Nanobody mutations against a CheC-like domain

The site poses a mixed chemical problem. A helix lies beside a stretch of strand, and together they present aliphatic side chains interspersed with acids, bases, amides and backbone groups. A binder has to cover the nonpolar surface without leaving the polar groups it buries short of partners. The target is a CheC-like protein domain-containing protein from unclassified Elusimicrobiota, possibly just one domain of it, and the binder is a 118-residue nanobody.

Target sequence: MNPNSNETLENLAVSSLAQCLLRISRVSPGTWRVLGVKVSAGTVTDAVKQHDFKNSAAAVYFNLPDASPLAAIMLFDPKDMVCISKCFTGHSFPRGPAITPADEVMLTELGNIVLNALMNGFLNALKKCVLPAVPQMVEGDMRRLTGELGKIVNPNQGFRIITAALALQCDDSVAMSEVMALLPEKIALELELLQPPA

Starting nanobody: QVQLQESGGGLVQPGGSLRLSCIASGRTFGVFTMGWFRQVPGKERTFVSGILLDYGYKYYVNSVKGRFTISRDRAKNTVYLQMNSLKPEDTAVYYCAAYDADVKKYYWGQGTQVTVSS

Folding the sequences together gives this model.
């Protein structure tokens, strides 16, 4: 095994996400941090199953259309909405178990910031100018999420998957999230051929 | 499989300083982040500061920014928390933590008491 295998992809993801989360932490009540980044290979189903679906999931996602599209996904546990709201907006209200329309707006805005930061990290390294995509949101179990994602990427396609685990903390509350980039193998190989910074 | 050993706690007057140390040993494969949490009796353990080990990005909860500094000595596999301008509200048991992204699990040290009082 090459000791530097996947190092370029990991470095790009850490650089973009850590800087993004530091900026969010300066302008929001929460402390937002990267817990870990790993690179794997698999289908969109392999990516989505990295989340613990005990409480379903709320997913914010988009693709960047191409002959072989790239996808970006951010996953949340619906039970964490109070914590996420405190971390992002400073407010939380008593609520039932369901994701509300206000939660959808909040999660879409958060995903728009985080997912575009991640994808721009990869695309800027390739010197590509691509306009940000507008995220979509879905709530459901793993079958529902993979079904919706199968509409924007080939569900049988193998991807290089870059997964970041995030923690969001405000006061005594902590929420976890997963952020993923699904890169076609050709794009991942192009990135890996770039020389790392000295 | 990672084992964490804290040291450096103690009793200090308000405005004083302490330096906590955490030595990591055993299998550190998969450990991406190390840092510090603290706990007062009757409350849950809360994040204080963390560092991405190989990248150097550092995080602090708002209540400690400007007073606490996290750092790493790679050669000694040690993470430090320099705590300056200590306040009575900093009194807690401080736990070293390491996050393993492969198993999505925190590993914890035994805790070290920090007490800030006149």
């Amino acid at each position: 095994m090459n000791p530097n295998s996947n190092e370029t992809l990991e470095n790009l993801a850490v650089s973009s996400l850590a800087q993004c989360l530091l900026r969010i932490s300066r302008v929001s009540p929460g402390t937002w941090r990267v817990l870990g980044v790993k690179v794997s290979a698999g289908t969109v189903t392999d990516a989505v199953k990295q989340h613990d679906f005990k409480n379903s999931a709320a997913a914010v996602y988009f693709n960047l259309p191409d002959a072989s599209p790239l996808a970006a996904i951010m996953l949340f546990d619906p039970k964490d909405m109070v914590c996420i709201s405190k971390c992002f907006t400073g407010h939380s209200f008593p609520r039932g178990p369901a994701i509300t329309p206000a939660d959808e707006v909040m999660l879409t805005e958060l995903g728009n910031i985080v997912l575009n930061a991640l994808m721009n990290g990869f695309l800027n390294a390739l010197k590509k100018c691509v306009l940000p995509a507008v995220p979509q949101m879905v709530e459901g179990d793993m079958r529902r999420l993979t079904g919706e994602l199968g509409k924007i990427v080939n569900p049988n396609q193998g991807f290089r998957i870059i997964t970041a685990a995030l923690a969001l903390q405000c006061d005594d509350s902590v929420a976890m999230s997963e952020v993923m980039a699904l890169l076609p193998e050709k794009i991942a190989l192009e990135l890996e051929l770039l020389q790392p910074p000295a | 499989q990672v084992q964490l050993q804290e040291s450096g706690g103690g009793l200090v007057q308000p405005g004083g300083s302490l330096r906590l140390s955490c030595i990591a040993s055993g299998r550190t494969f998969g450990v991406f982040t190390m840092g510090w949490f603290r706990q007062v009796p009757g409350k849950e353990r809360t994040f204080v500061s963390g560092i991405l080990l190989d990248y150097g990005y550092k995080y602090y909860v708002n209540s400690v920014k400007g007073r606490f500094t996290i750092s790493r000595d790679r050669a000694k596999n040690t993470v430090y928390l320099q705590m300056n301008s200590l306040k009575p509200e900093d009194t807690a048991v401080y736990y070293c933590a390491a996050y393993d992204a492969d198993v999505k699990k925190y590993y914890w040290g035994q805790g070290t008491q920090v007490t800030v009082s006149s």

Every structure and every conclusion about binding here comes from computation, not measurement. Numbering runs sequentially along each chain and follows no antibody scheme.

At the start, the nanobody's CDR2 faces the target helix running from Glu10 to Ser25, while CDR1 and CDR3 meet the strand around target Leu35 and Gly36. Each design is made from, and compared with, the best so far, called the reference. Mutated positions always belong to the nanobody.

Design 1. Mutating alanine 101 to arginine in CDR3 gives a large predicted loss. The alanine rests against target Gly36, whereas the mutant cannot be placed on the target with confidence. Glycine has no side chain, so this is a close approach to the strand itself, and a long, charged arginine may not fit. The starting design remains the reference.

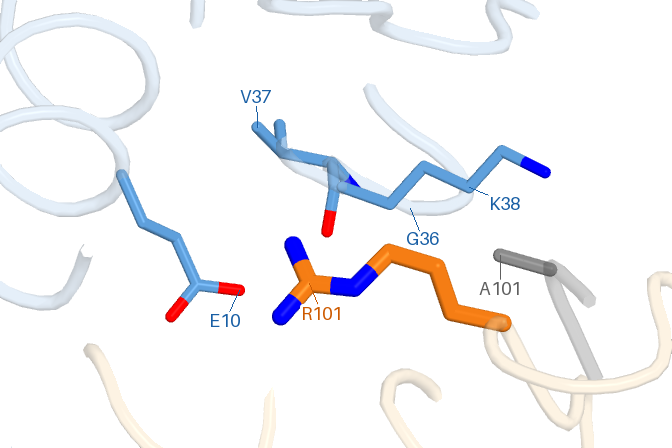
Alanine 101 to arginine, laid onto the earlier pose near target Gly36, Val37 and Lys38, with the old side chain gray, the new one orange and target residues blue. The close-ups each come from a single predicted structure, whose polar contacts are dashed; the description keeps to bonds found in a majority of the models.

Design 2. With tyrosine 55 to proline in CDR2, the nanobody is predicted to bind far worse. The tyrosine hydrogen-bonds to target Glu10 and Asn11 and lies against Asn11 and Val14. No reliable complex emerges for the mutant. Proline cannot supply those bonds and may also distort the loop, so either effect could be responsible. The reference stands.

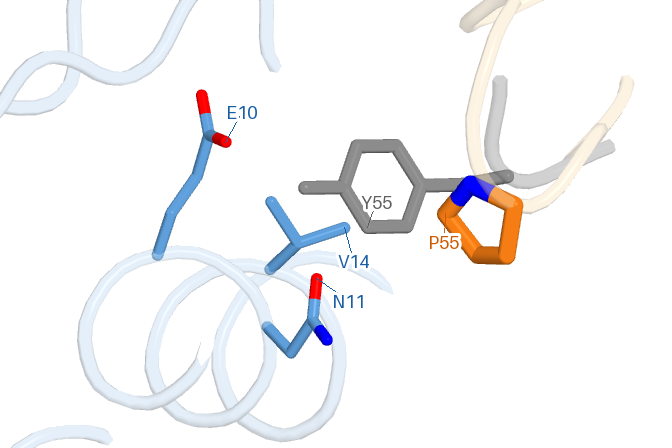
Tyrosine 55 to proline, laid onto the earlier pose beside target Glu10, Asn11 and Val14.

Design 3. Lysine 104 to arginine, in CDR3, brings a predicted gain. The lysine hydrogen-bonds to the backbone of target Gln50. Arginine keeps that bond, settles against Gln50 and adds a salt bridge to target Glu178, probably because its broad guanidinium group can serve both partners. Elsewhere, nanobody Tyr99 picks up target Gly36 and Ala165, and the backbone of nanobody Asp102 bonds to target Lys38. This design becomes the reference.

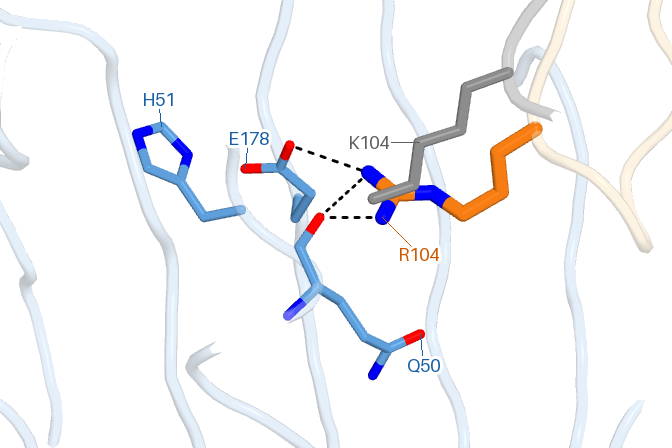
Lysine 104 to arginine with target Gln50, His51 and Glu178.

Design 4. A large predicted loss follows the CDR2 mutation tyrosine 57 to threonine. In the reference, the ring lies across target Val14, Ala18 and Leu22, a nonpolar stripe on the helix. The mutant has no dependable docked position. Threonine is both shorter and less suited to a greasy surface, but this design cannot separate those effects. The mutation is dropped.

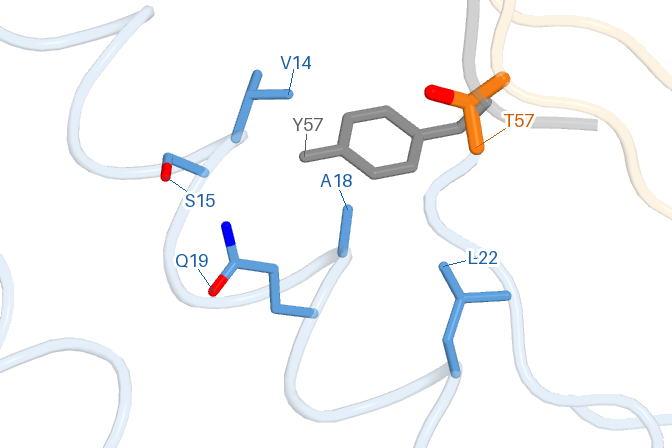
Tyrosine 57 to threonine, laid onto the earlier pose near target Val14, Ala18 and Leu22.

Design 5. The design carrying alanine 101 to valine is predicted to bind better. Valine sits on target Gly36 as alanine does. Nanobody Asp102 trades its backbone hydrogen bond to target Lys38 for a salt bridge, and nanobody Tyr99 leaves Gly36. A modest increase in nonpolar bulk plausibly fills a space too tight for arginine, though the new salt bridge may also contribute. Val101 joins Arg104 in the reference.

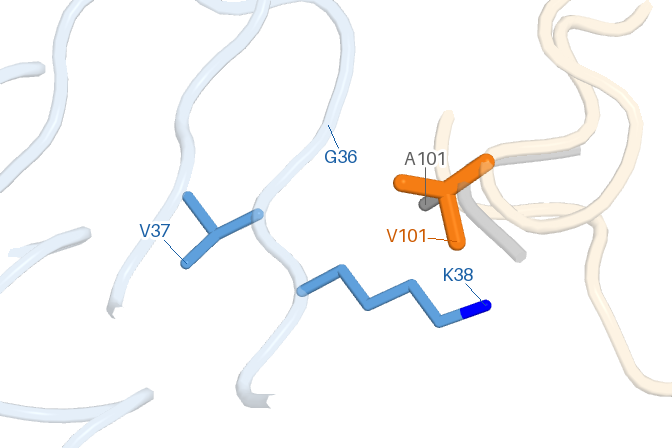
Alanine 101 to valine with target Gly36, Val37 and Lys38.

Design 6. Tyrosine 57 to valine leaves predicted binding about the same. Valine retains target Ala18 but no longer reaches Val14 or Leu22, and nanobody Tyr59 gains a hydrogen bond to the backbone of target Val34. The ring is evidently dispensable here. Since valine and threonine are similar in size, polarity may explain the loss in design 4, although the two are made on different references. Tyr57 stays.

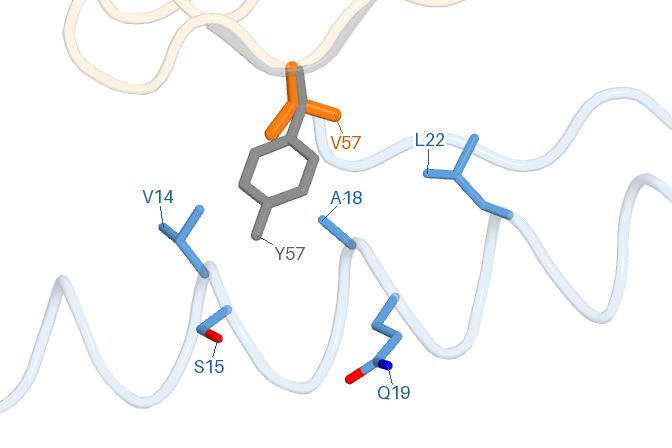
Tyrosine 57 to valine with target Val14, Ala18 and Leu22.

Design 7. Predicted binding is essentially unchanged by tyrosine 55 to histidine. The imidazole keeps the hydrogen bond to target Glu10 and the packing against Glu10, Asn11 and Val14, but gives up the bond to Asn11. Nanobody Tyr59 again bonds to the target Val34 backbone. A flat ring with a hydrogen-bond donor seems an adequate substitute, but the mutation is not carried forward.

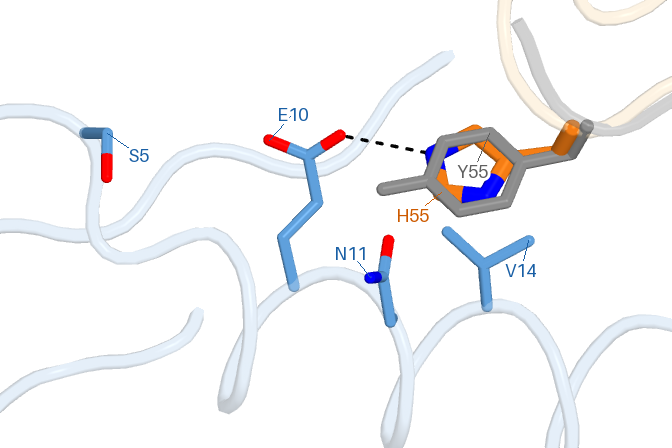
Tyrosine 55 to histidine with target Glu10, Asn11 and Val14.

Design 8. Tyrosine 55 to arginine is predicted to bind much worse. Arginine could in principle pair with target Glu10, yet the tyrosine's contacts with Glu10, Asn11 and Val14 give way to a complex too uncertain to interpret. Opposite charge is apparently not enough, perhaps because a long, flexible chain fits this spot less well than a ring. The reference is unchanged.

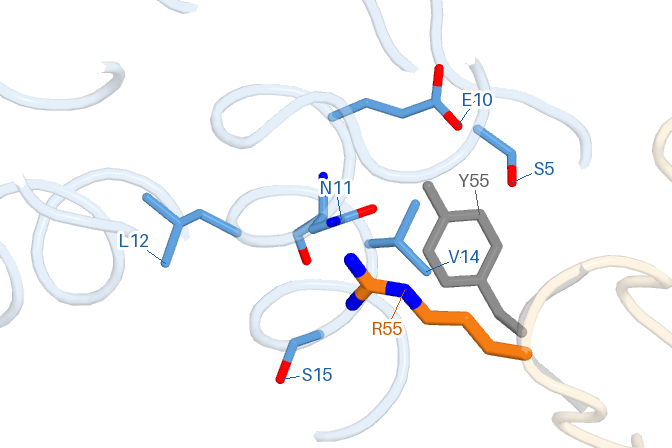
Tyrosine 55 to arginine, laid onto the earlier pose near target Glu10, Asn11, Val14 and Ser15.

Design 9. In CDR2, tyrosine 59 to glutamine produces a predicted gain. The tyrosine leans on target Leu22 and Arg33. Glutamine lets go of Leu22, keeps Arg33, adds Thr31, and hydrogen-bonds to Ser25 and the backbone of Trp32. Its amide can both donate and accept, which appears to suit this polar junction of helix and strand. Nanobody Tyr57 also gains contact with target Ser15 and a hydrogen bond to Gln19. The reference now carries Gln59, Val101 and Arg104.

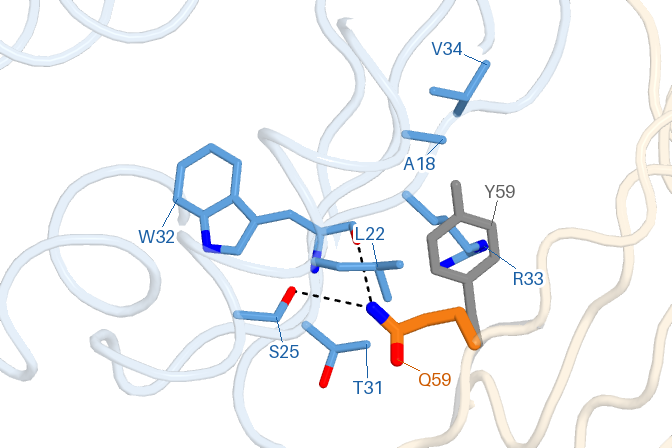
Tyrosine 59 to glutamine with target Leu22, Ser25, Thr31, Trp32 and Arg33.

Design 10. Changing valine 101 to proline causes a large predicted loss. In this reference, valine touches target Gly36 and Val37, while proline touches only Gly36. CDR2 suffers too: Tyr57 loses its bond to target Gln19, and Gln59 loses target Ser25 and Thr31. Proline's constrained backbone may reshape CDR3 and shift the whole nanobody, so small size alone does not seem sufficient. Val101 is retained.

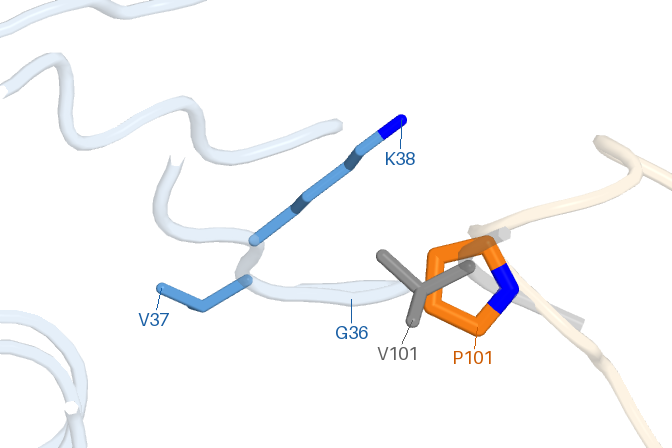
Valine 101 to proline with target Gly36, Val37 and Lys38.

Design 11. Tyrosine 99 to tryptophan, in CDR3, makes no appreciable difference to predicted binding. Either ring covers target Leu35, Ala165 and Met176, and the only addition is nanobody Val101 touching target Lys38. This nonpolar patch appears to accept a larger aromatic group without rewarding it. The reference keeps Tyr99.

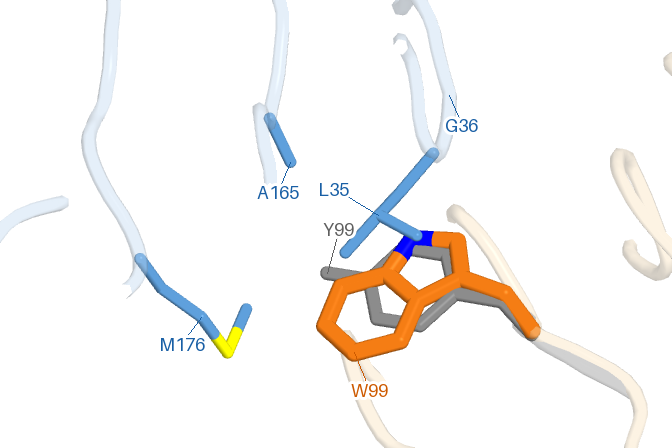
Tyrosine 99 to tryptophan with target Leu35, Ala165 and Met176.

Design 12. For tyrosine 55 to glutamine, the result is a large predicted loss. Glutamine keeps the hydrogen bond to target Asn11 and contact with Val14 but lets go of Glu10, as does nanobody Phe32. Nanobody Asp54 ends up near Glu10, an unfavorable meeting of acids. The bonds from nanobody Tyr57 to target Gln19 and from Gln59 to target Ser25 also vanish. New contacts, from nanobody Leu52 to target Val14 and from Gln59 to the target Val34 backbone, do not compensate. Set beside histidine, this suggests that Glu10 is the more important partner. The mutation is discarded.

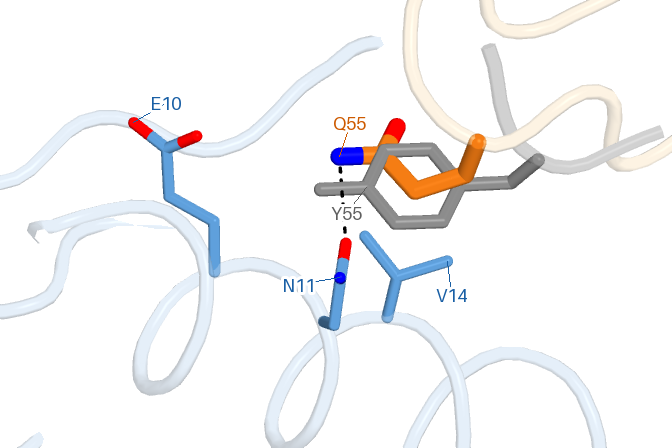
Tyrosine 55 to glutamine with target Glu10, Asn11 and Val14.

Design 13. The nanobody with tyrosine 55 to phenylalanine is predicted to bind far worse. Only the hydroxyl is removed. The ring still lies on target Asn11 and Val14, but its hydrogen bonds and its contact with Glu10 are gone. Nanobody Phe32 again leaves Glu10, and nanobody Tyr57 and Gln59 lose their bonds to target Gln19 and Ser25. The hydroxyl therefore seems to help position CDR2 along the helix. Tyr55 stays.

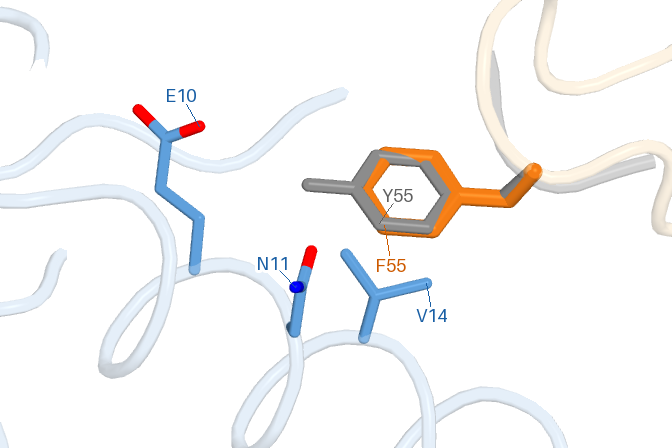
Tyrosine 55 to phenylalanine with target Glu10, Asn11 and Val14.

Design 14. Leucine 52 to tyrosine, in CDR2, leads to a large predicted loss. Leucine contacts target Val34. Tyrosine keeps this contact, adds Ala18 and bonds to the Val34 backbone, while nanobody Tyr57 gains a bond to target Ser15. However, nanobody Tyr55 comes away from target Glu10, and Gln59 from target Arg33. The larger ring probably displaces its neighbors, gaining local contacts at the expense of more valuable ones. Leu52 is kept.

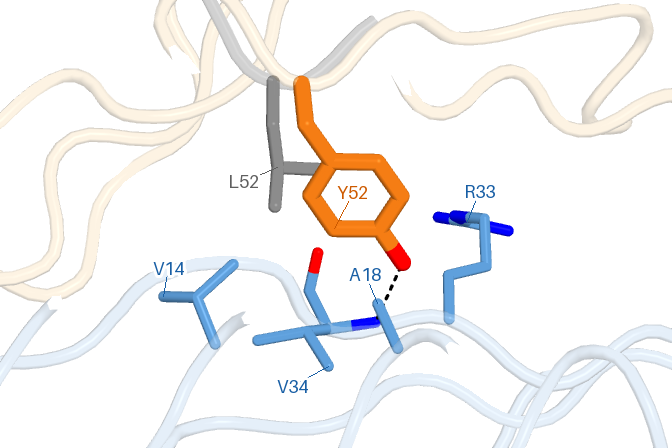
Leucine 52 to tyrosine with target Val14, Ala18, Arg33 and Val34.

Design 15. With tyrosine 106 to glutamine in CDR3, predicted binding holds roughly level. The tyrosine hydrogen-bonds to target Arg33 and rests on Leu35, whereas glutamine only grazes Leu35. Nanobody Val101 gains contact with target Lys38. The tyrosine's interactions may contribute little, though the contacts do not show why. The reference stays as it is.

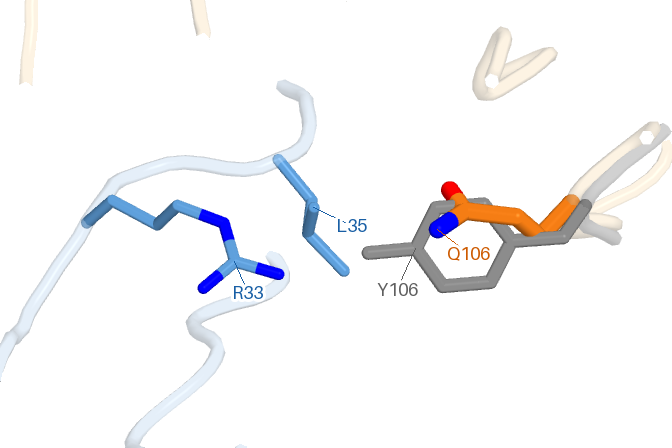
Tyrosine 106 to glutamine with target Arg33 and Leu35.

Design 16. Arginine 104 to tyrosine is predicted to bind worse. Tyrosine forms a hydrogen bond to target Gln50, but a neutral ring cannot replace the salt bridge to Glu178. Lysine also lacks that bridge and ranks below arginine, which supports the inference that reaching Glu178 with a positive charge is what helps. Arg104 remains.

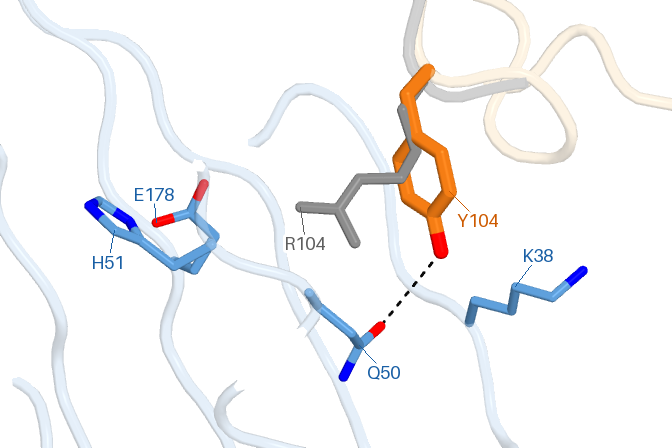
Arginine 104 to tyrosine with target Gln50, His51 and Glu178.

Design 17. A large predicted loss accompanies tyrosine 99 to asparagine. The tyrosine spans target Leu35, Ala165 and Met176, and without it no credible binding position is found. A short, polar amide probably leaves this patch uncovered, consistent with the tolerance for tryptophan. The mutation is not adopted.

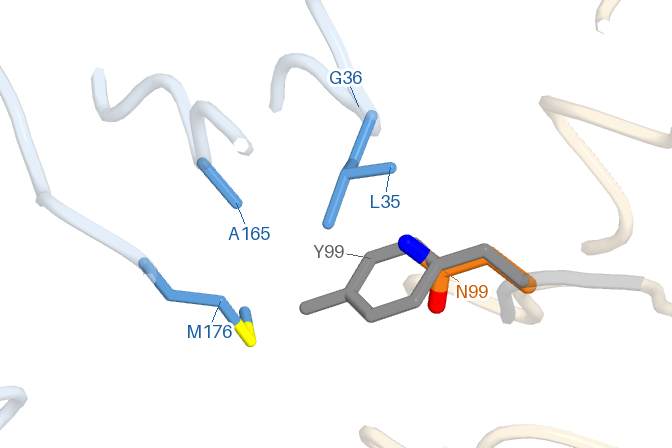
Tyrosine 99 to asparagine, laid onto the earlier pose near target Leu35, Ala165 and Met176.

The best overall is design 9, which combines lysine 104 to arginine, alanine 101 to valine and tyrosine 59 to glutamine. It is predicted to bind far better than the starting nanobody, and its interface is modelled with confidence.

Final nanobody: QVQLQESGGGLVQPGGSLRLSCIASGRTFGVFTMGWFRQVPGKERTFVSGILLDYGYKQYVNSVKGRFTISRDRAKNTVYLQMNSLKPEDTAVYYCAAYDVDVRKYYWGQGTQVTVSS

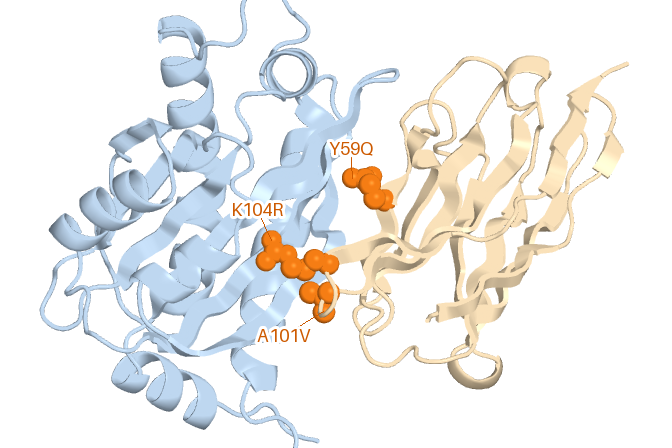
The whole final complex, with the target pale blue, the nanobody pale orange and side chains that differ from the start as orange spheres.

Along the target helix, the predictions favor a ring at nanobody position 55 that can hydrogen-bond to target Glu10, either tyrosine or histidine. Position 57 accepts tyrosine or valine over target Ala18. Leucine suits position 52, and glutamine is favored at 59, where it links target Ser25 to the Trp32 backbone.

Over the strands, the predictions favor a large aromatic side chain at nanobody position 99 for target Leu35, Ala165 and Met176, valine at 101 against target Gly36 and Val37, and arginine at 104 to reach target Gln50 and Glu178. Position 106 tolerates glutamine. Nanobody Phe32, Thr33, Thr46, Phe47 and Asp102 also meet the target, but their preferences are untested.

The predictions disfavor proline or arginine at 55 and 101, any mutation that costs position 55 its bond to target Glu10, threonine at 57, asparagine at 99, and tyrosine at 52 or 104. Extra contacts at one position appear worthwhile only when the neighboring residues can keep their important partners.